# Editing a minibinder against a Dubosiella mRNA interferase

The surface this binder covers is a helical stretch near the C-terminus of the mRNA interferase from Dubosiella newyorkensis, together with nearby loops and a short piece of strand. It is rich in acidic side chains, with arginines among them, an exposed proline to one side and a leucine at the end of the chain.

Target sequence: MNMGYNQGDIVWADFGPVRGHEQDGRRPALIISNHLLNQTGMYSVCPISTTTRRYPTYIELDGRTTTQGVIMADQNRTVNLARRNARKIEECPLDILEEVIRTIDELHAIL

Starting binder, 71 residues: SMLNYLKDEVIMLRILLRKARRRFRRRGGTNAADAAAVQYYYRRLPYYERRYRRTRRRVLRARYGPNYNPQ

Folding the sequences together gives this model.
């Protein structure tokens, strides 16, 4: 049994019904939170989508992963993965993870 | 407001410039269209940063007095 997930893991999970532009259903997501949050069983995640839409806040996965699509940095959520039938798929390359986190930082910038 | 508009432009240009630089690097650092995109955002960002800082200074001095020295 997996004792937990780590920053940079791409996981399958159930995200349930949501409203608006948020992604729902069973889909891949990137864990962006570090161990300080993750040890609580809560994870900050960004959903991954095969949408053809290209907002500047979307970061593309490439051939280093089997997961395909864009990481939607503007749709990060903090969720309890234990209740969502989570399963690790693979690890996201570090440079992509860093780009996602930097994009989230810009969306929280205080100017 | 003008200040909010300029703030949004600065944030968006920061994201777009970083994205353009990453694409340029990932495609070998030789693609001419990628280089042009980097240059486009690189030139625009300082213009909007300067306008944002000037507008912010005006707004804060109008609020707190002409001698107020915002960072």
């Amino acid at each position: 049994m997996n004792m937990g997930y780590n920053q940079g893991d791409i996981v399958w999970a159930d995200f349930g019904p949501v409203r608006g532009h948020e992604q729902d259903g069973r889909r891949p997501a990137l864990i962006i939170s570090n161990h300080l949050l993750n040890q609580t069983g809560m994870y900050s995640v960004c959903p991954i989508s095969t949408t053809t839409r290209r907002y500047p806040t979307y970061i593309e996965l490439d051939g280093r992963t089997t997961t395909q699509g864009v990481i939607m940095a503007d749709q990060n959520r903090t969720v309890n993965l234990a209740r969502r039938n989570a399963r690790k798929i693979e690890e996201c390359p570090l440079d992509i993870l860093e780009e996602v986190i930097r994009t989230i930082d810009e969306l929280h910038a205080i100017l | 407001s003008m200040l909010n508009y300029l703030k949004d432009e600065v944030i968006m240009l920061r994201i777009l410039l970083r994205k353009a630089r990453r694409r340029f690097r990932r495609r070998g650092g030789t693609n001419a269209a990628d280089a042009a995109a980097v240059q486009y955002y690189y030139r625009r960002l300082p213009y909007y940063e300067r306008r944002y800082r000037r507008t912010r200074r005006r707004v804060l001095r109008a609020r707190y007095g002409p001698n107020y020295n915002p960072q």

Every effect described here rests on a computer's assessment of a predicted interface, so structures and outcomes alike are computed, not measured.

The binder's first helix makes most of the contacts. Its Lys7, Val10 and Ile11 gather around the target's Leu111, joined by Tyr52 from the second helix. Its Met12, Ile15, Leu16 and Lys19 surround the target's Pro56, while its Arg14, Arg18, Arg22 and Arg26 face acidic residues. Each step edits the working design, the best binder so far, and is compared with it.

## Step 1: L16V

L16V, in the binder's first helix, leaves the modelled interaction about as strong as before. Leu16 rests against the target's Pro56, and the smaller valine does too, suggesting that either nonpolar side chain can cover this edge of the ring. New contacts from the binder's Ile15 and Arg18 to the target's Thr103 bring no net gain. The working design keeps Leu16.

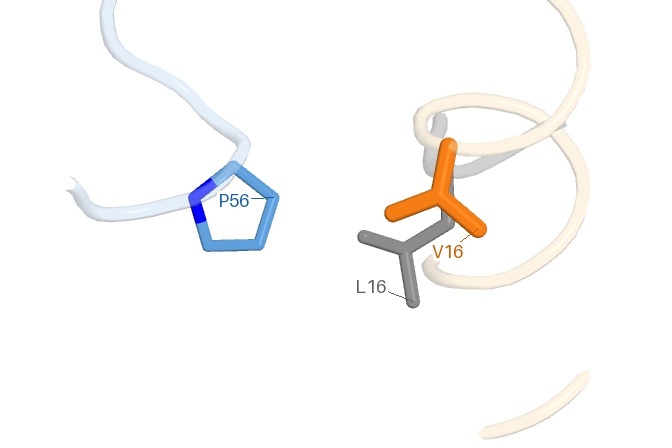
L16V beside the target's Pro56, with the old side chain in gray, the new one in orange and target residues in blue. Dashes in these pictures mark polar contacts in a single prediction; the description keeps to bonds found in a majority of the models.

## Step 2: R14Q and R18K

With R14Q and R18K, a helical turn apart, the predicted interaction gets weaker. The binder's Arg14 forms a salt bridge with the target's Glu106, while Arg18 bridges to Glu99 and Glu106 and lies against Arg102. Glutamine removes a charge, and lysine replaces arginine's broad guanidinium group with a compact amine. The variant cannot be placed reliably on the target, and this pair alone cannot show which edit is responsible. Neither is kept.

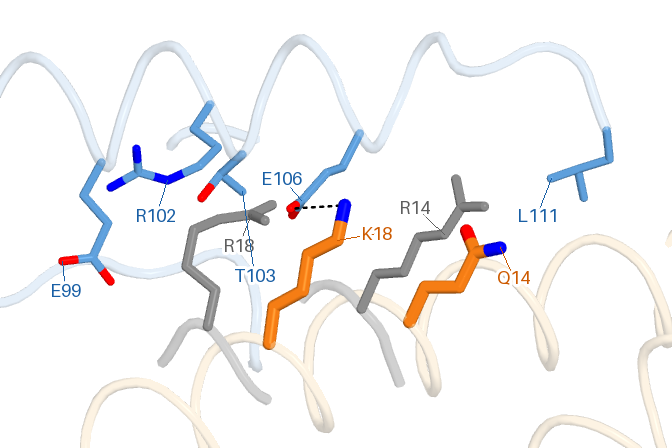
R14Q and R18K with the target's Glu99, Arg102, Thr103, Glu106 and Leu111.

## Step 3: R26M and Y52H

R26M and Y52H, one in each helix, make the modelled interaction stronger. The binder's Arg26 had a salt bridge to the target's Asp62, whereas methionine only grazes Asp62, Arg64 and Asp95. His52 stays against the target's Leu111 but loses the tyrosine's hydrogen bond to its backbone, and the binder's Lys7 now makes such a bond.

Removing a positive charge near the target's Arg64 could help, as could the rearrangement around Leu111, but the contacts do not settle it. Both edits enter the working design.

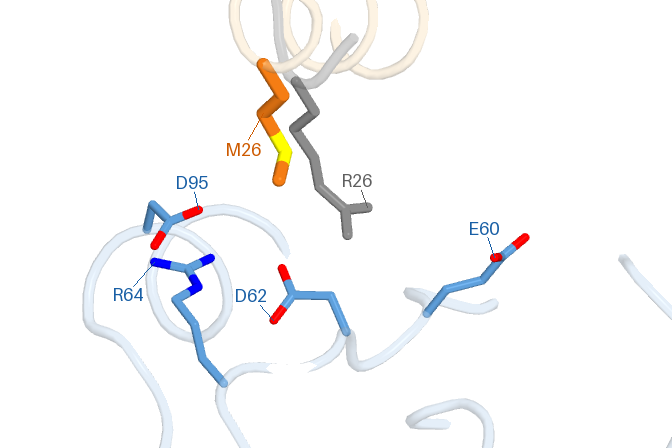
R26M with the target's Glu60, Asp62, Arg64 and Asp95.

## Step 4: R14Q

R14Q on its own weakens the predicted interaction. The binder's Arg14 both lies along the target's Glu106 and pairs with its charge. Neutral glutamine cannot form that salt bridge, and the model finds no dependable placement for the variant. This edit could therefore have been enough to cause the loss in step 2. Arg14 stays.

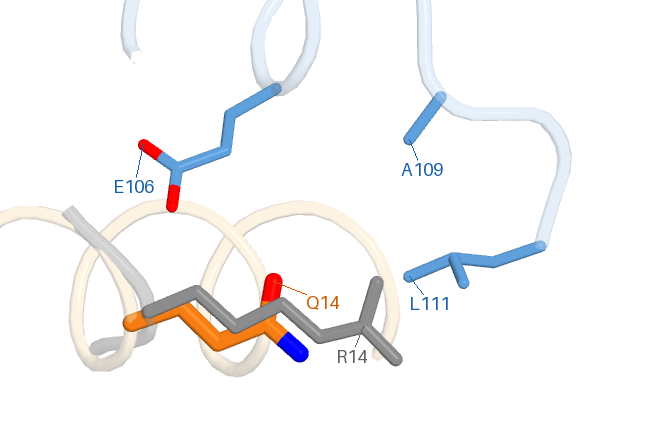
R14Q with the target's Glu106, Ala109 and Leu111.

## Step 5: V10W

The modelled interaction becomes much weaker with V10W, early in the first helix. The binder's Val10 is part of the cluster around the target's Leu111. Tryptophan is also hydrophobic but far bulkier, and may simply not fit there. Crowding remains an inference, since the variant's position on the target is uncertain. The edit is dropped.

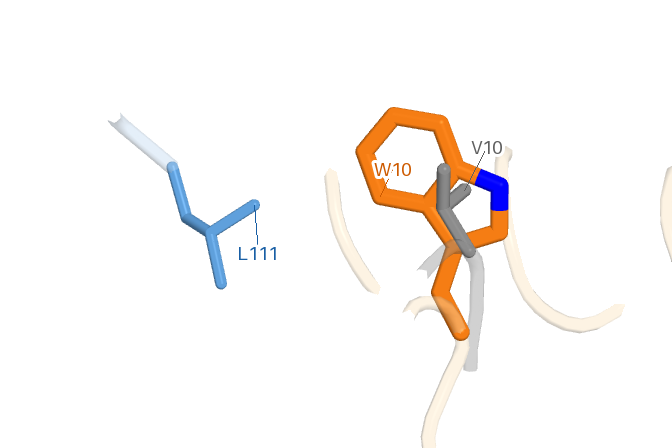
V10W next to the target's Leu111.

## Step 6: R14L and R22Q

Combining R14L and R22Q in the first helix gives a weaker predicted interaction. Leucine cannot reproduce Arg14's salt bridge to the target's Glu106. The binder's Arg22 now bridges to the target's Asp95 and touches Glu99, though it also sits near the like-charged Arg64. Glutamine would remove both the attraction and the repulsion. No trustworthy complex emerges to separate the effects, and both arginines remain.

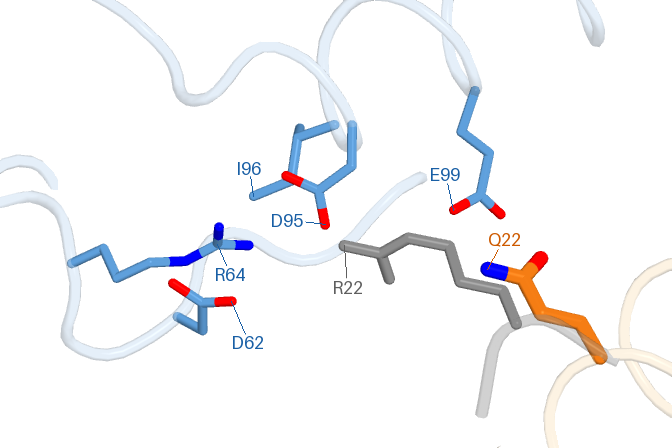
R22Q with the target's Asp62, Arg64, Asp95, Ile96 and Glu99.

## Step 7: R14K

R14K makes the modelled interaction weaker, and the binder's placement becomes uncertain. Lysine preserves the positive charge facing the target's Glu106, so charge alone seems insufficient. Arginine reaches a little farther and can hydrogen-bond with both oxygens of a carboxylate, which may be what this site needs. The working design is unchanged.

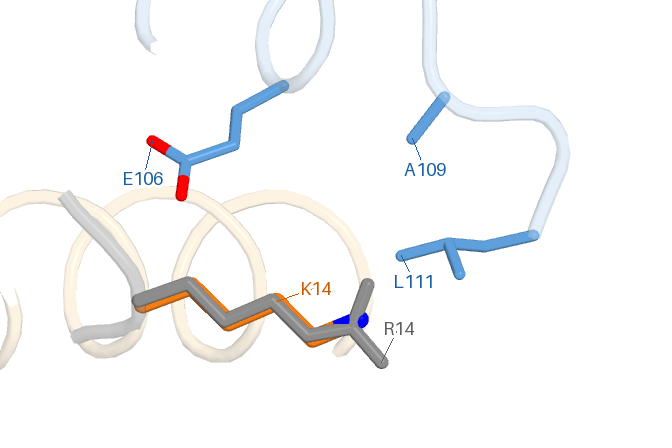
R14K with the target's Glu106, Ala109 and Leu111.

## Step 8: R18L

R18L, midway along the first helix, strengthens the predicted interaction. In the working design, Arg18 no longer makes its original salt bridges. It lies against the target's Glu99 and Arg102, with its charge close to that of Arg102. Leucine touches the same residues without the likely repulsion, and can cover the nonpolar stems of their side chains.

Nearby, the binder's Ile15 gains contact with the target's Thr103 and Leu107, and its Lys19 forms a salt bridge to Glu99. Leu18 is carried forward.

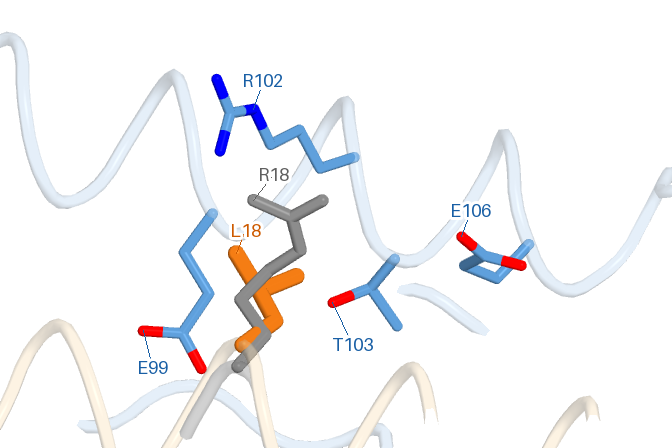
R18L with the target's Glu99, Arg102, Thr103 and Glu106.

## Step 9: I11L and L18M

Under I11L and L18M, both in the first helix, the modelled interaction weakens sharply. The binder's Ile11 touches the target's Leu111, and Leu18 covers Glu99 and Arg102. Both replacements remain hydrophobic, but one moves a branch and the other introduces a longer, more flexible chain. Shape may matter at either site, though without a credible docked arrangement the size of the loss is unexplained. Both edits are discarded.

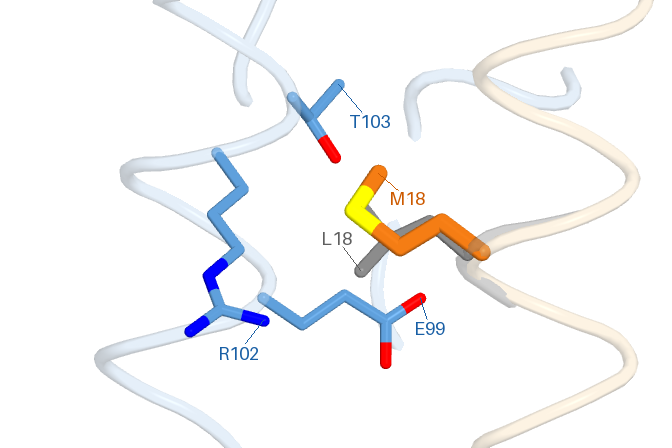
L18M with the target's Glu99, Arg102 and Thr103.

## Step 10: R14K and R25M

The predicted interaction gets weaker with R14K and R25M. This time the binder's Lys14 can be seen touching the target's Glu106, but without the salt bridge. Farther along the helix, Arg25 only brushes the target's Asp95, and methionine finds no consistent partner. The lost bridge is the likelier cause, in line with step 7, although R25M may contribute. Neither edit is adopted.

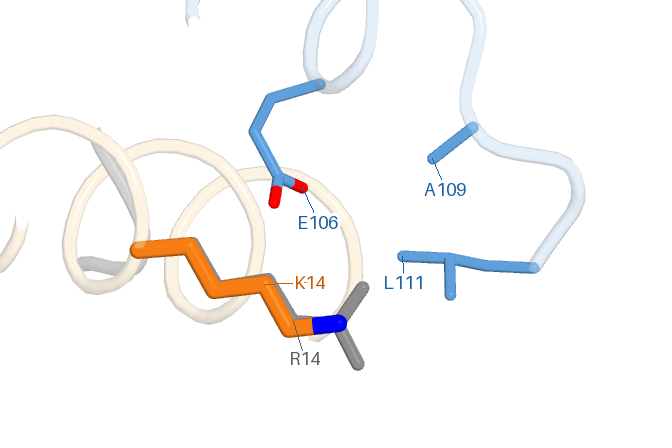
R14K with the target's Glu106, Ala109 and Leu111.

## Step 11: R22F and M26R

R22F and M26R, late in the first helix, make the modelled interaction much stronger. The binder's Arg22 had bridged to the target's Asp95 and Glu99 while lying close to Arg64. Phenylalanine instead spreads against Asp95, Glu98 and Glu99. The restored Arg26 takes over the salt bridges, along with the proximity to Arg64, where methionine had hardly made contact.

The pair appears to divide the work, with a ring covering the side-chain stems and an arginine meeting the charged tips, so neither edit can take sole credit. Meanwhile, the binder's Leu18 leaves the target's Glu99 and replaces Ile15 against Thr103. Both edits join the working design.

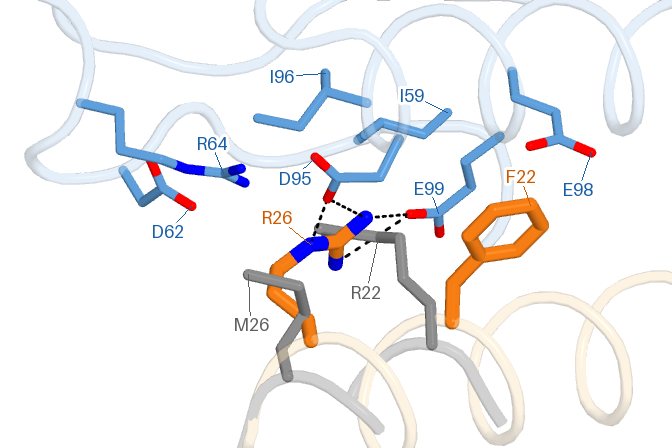
R22F and M26R with the target's Ile59, Asp62, Arg64, Asp95, Ile96, Glu98 and Glu99.

## Step 12: I15Y and F22H

A much weaker predicted interaction follows from I15Y and F22H. The binder's Ile15 sits centrally, touching the target's Pro56, Glu106 and Leu107, where tyrosine may be too large. Histidine offers a smaller, more polar ring than Phe22 for covering Asp95, Glu98 and Glu99. The model cannot position this variant with confidence, so both explanations are tentative. Ile15 and Phe22 stay.

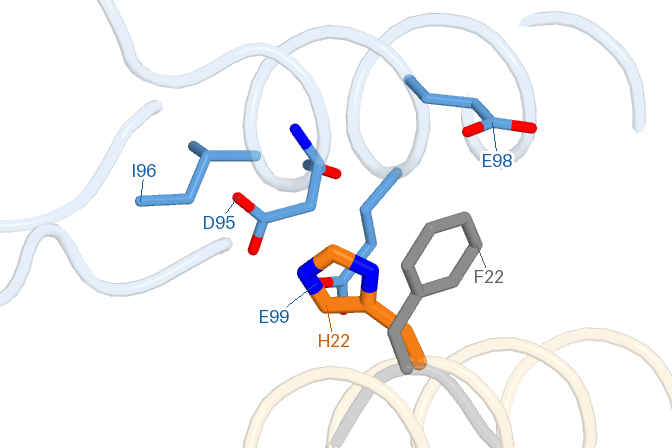
F22H with the target's Asp95, Ile96, Glu98 and Glu99, shown with the variant laid onto the earlier design's pose.

## Step 13: R25N

R25N makes little difference to the modelled interaction. The binder's Arg25 now has a salt bridge to the target's Glu98, while asparagine holds no lasting contact. This bridge at the edge of the interface seems to add little, perhaps because water competes well for exposed charges. With no gain, the working design retains Arg25.

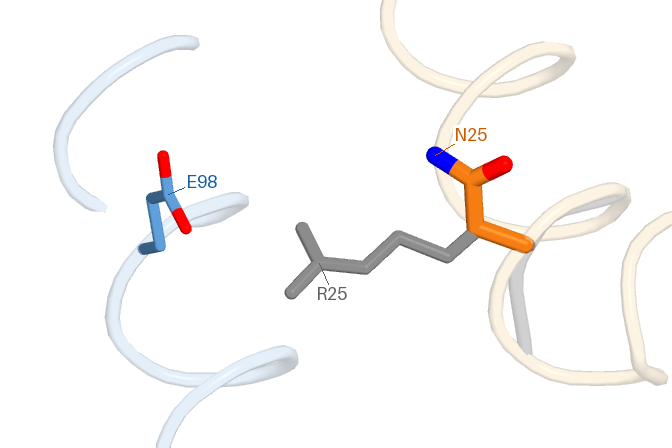
R25N near the target's Glu98.

## Step 14: R26N

With R26N, the predicted interaction gets much weaker. The short, neutral asparagine only skims the target's Asp95, giving up Arg26's salt bridges to Asp95 and Glu99. Relief from the target's nearby Arg64 evidently does not compensate. Methionine was acceptable here earlier, but the binder then had an arginine at position 22 to pair with these acids. With Phe22 in place, that job appears to fall to Arg26, which is kept.

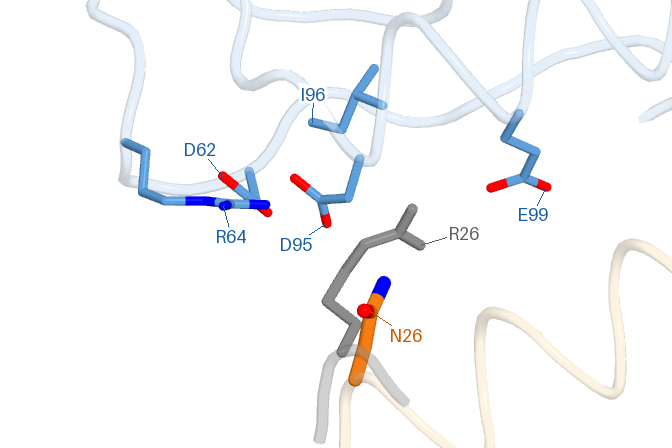
R26N with the target's Asp62, Arg64, Asp95, Ile96 and Glu99.

## Step 15: I11W and F22H

I11W and F22H together greatly weaken the modelled interaction. The binder's Trp11 preserves isoleucine's contact with the target's Leu111 and adds a hydrogen bond to the backbone of Ala109. His22 still touches Glu98 and Glu99 but loses Asp95. Both variants containing His22 fare much worse, which casts suspicion on it, but the bulky tryptophan could also be costly. Neither edit is carried forward.

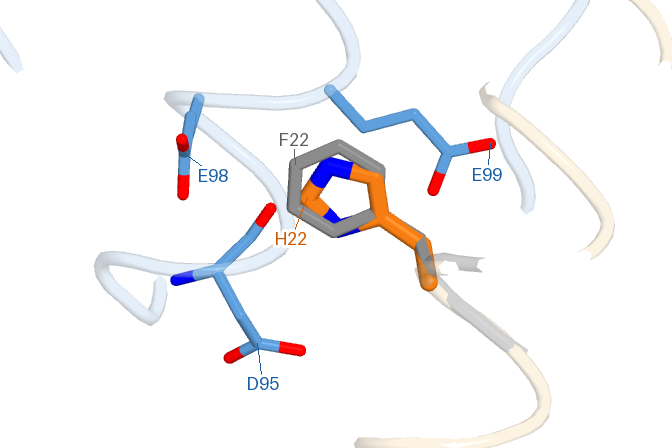
F22H with the target's Asp95, Glu98 and Glu99.

## Step 16: M12D and I15K

M12D and I15K leave the predicted interaction far weaker, with no convincing placement of the binder. Its Met12 and Ile15 both cover the target's Pro56, and Ile15 also reaches Glu106 and Leu107. Putting charges against this largely nonpolar patch probably costs hydration and close packing, even with Glu106 near the lysine. The individual effects are unknown, and both edits are dropped.

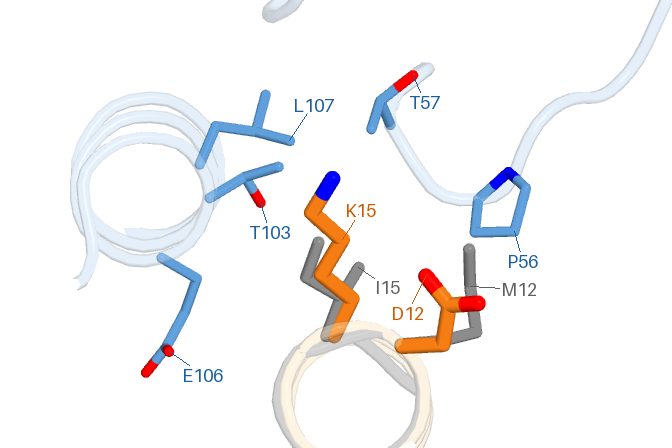
M12D and I15K with the target's Pro56, Thr57, Thr103, Glu106 and Leu107, shown with the variant laid onto the earlier design's pose.

## What this target wants from a binder

The best design overall is the one from step 11: SMLNYLKDEVIMLRILLLKARFRFRRRGGTNAADAAAVQYYYRRLPYYERRHRRTRRRVLRARYGPNYNPQ

It differs from the start by R18L, R22F and Y52H, with position 26 back to arginine. Its interface is confidently modelled, and its predicted interaction is much stronger than the starting binder's.

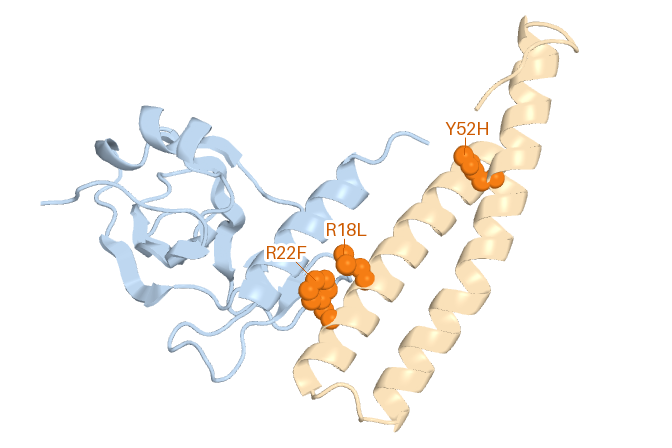
The whole final complex, with the target in pale blue, the binder in pale orange and side chains that differ from the start as orange spheres.

The predictions favor a helix with arginines at specific acidic sites and nonpolar side chains between them. The binder's Arg14 pairs with the target's Glu106, and no replacement tried matches it, including lysine. Its Arg26 pairs with Asp95 and Glu99, alongside Phe22 covering the same stretch. Position 18 does better as leucine than as arginine beside the target's Arg102.

Around the target's Pro56, the favored design keeps Met12 and Ile15, while the untested Lys19 hydrogen-bonds to the backbone of Pro56 and Tyr58 and bridges to Glu99. Around the target's Leu111 it has the compact Val10 and Ile11, supported by Lys7 and His52. Binder positions 16 and 25 tolerate valine and asparagine, respectively.

The predictions argue against tryptophan at binder position 10 and against giving up Arg14, or Arg26 once Phe22 is present. Less certainly, because these edits came in pairs, they also disfavor large rings at positions 11 and 15, charges at 12 and 15, histidine at 22, and the combination of Leu11 and Met18.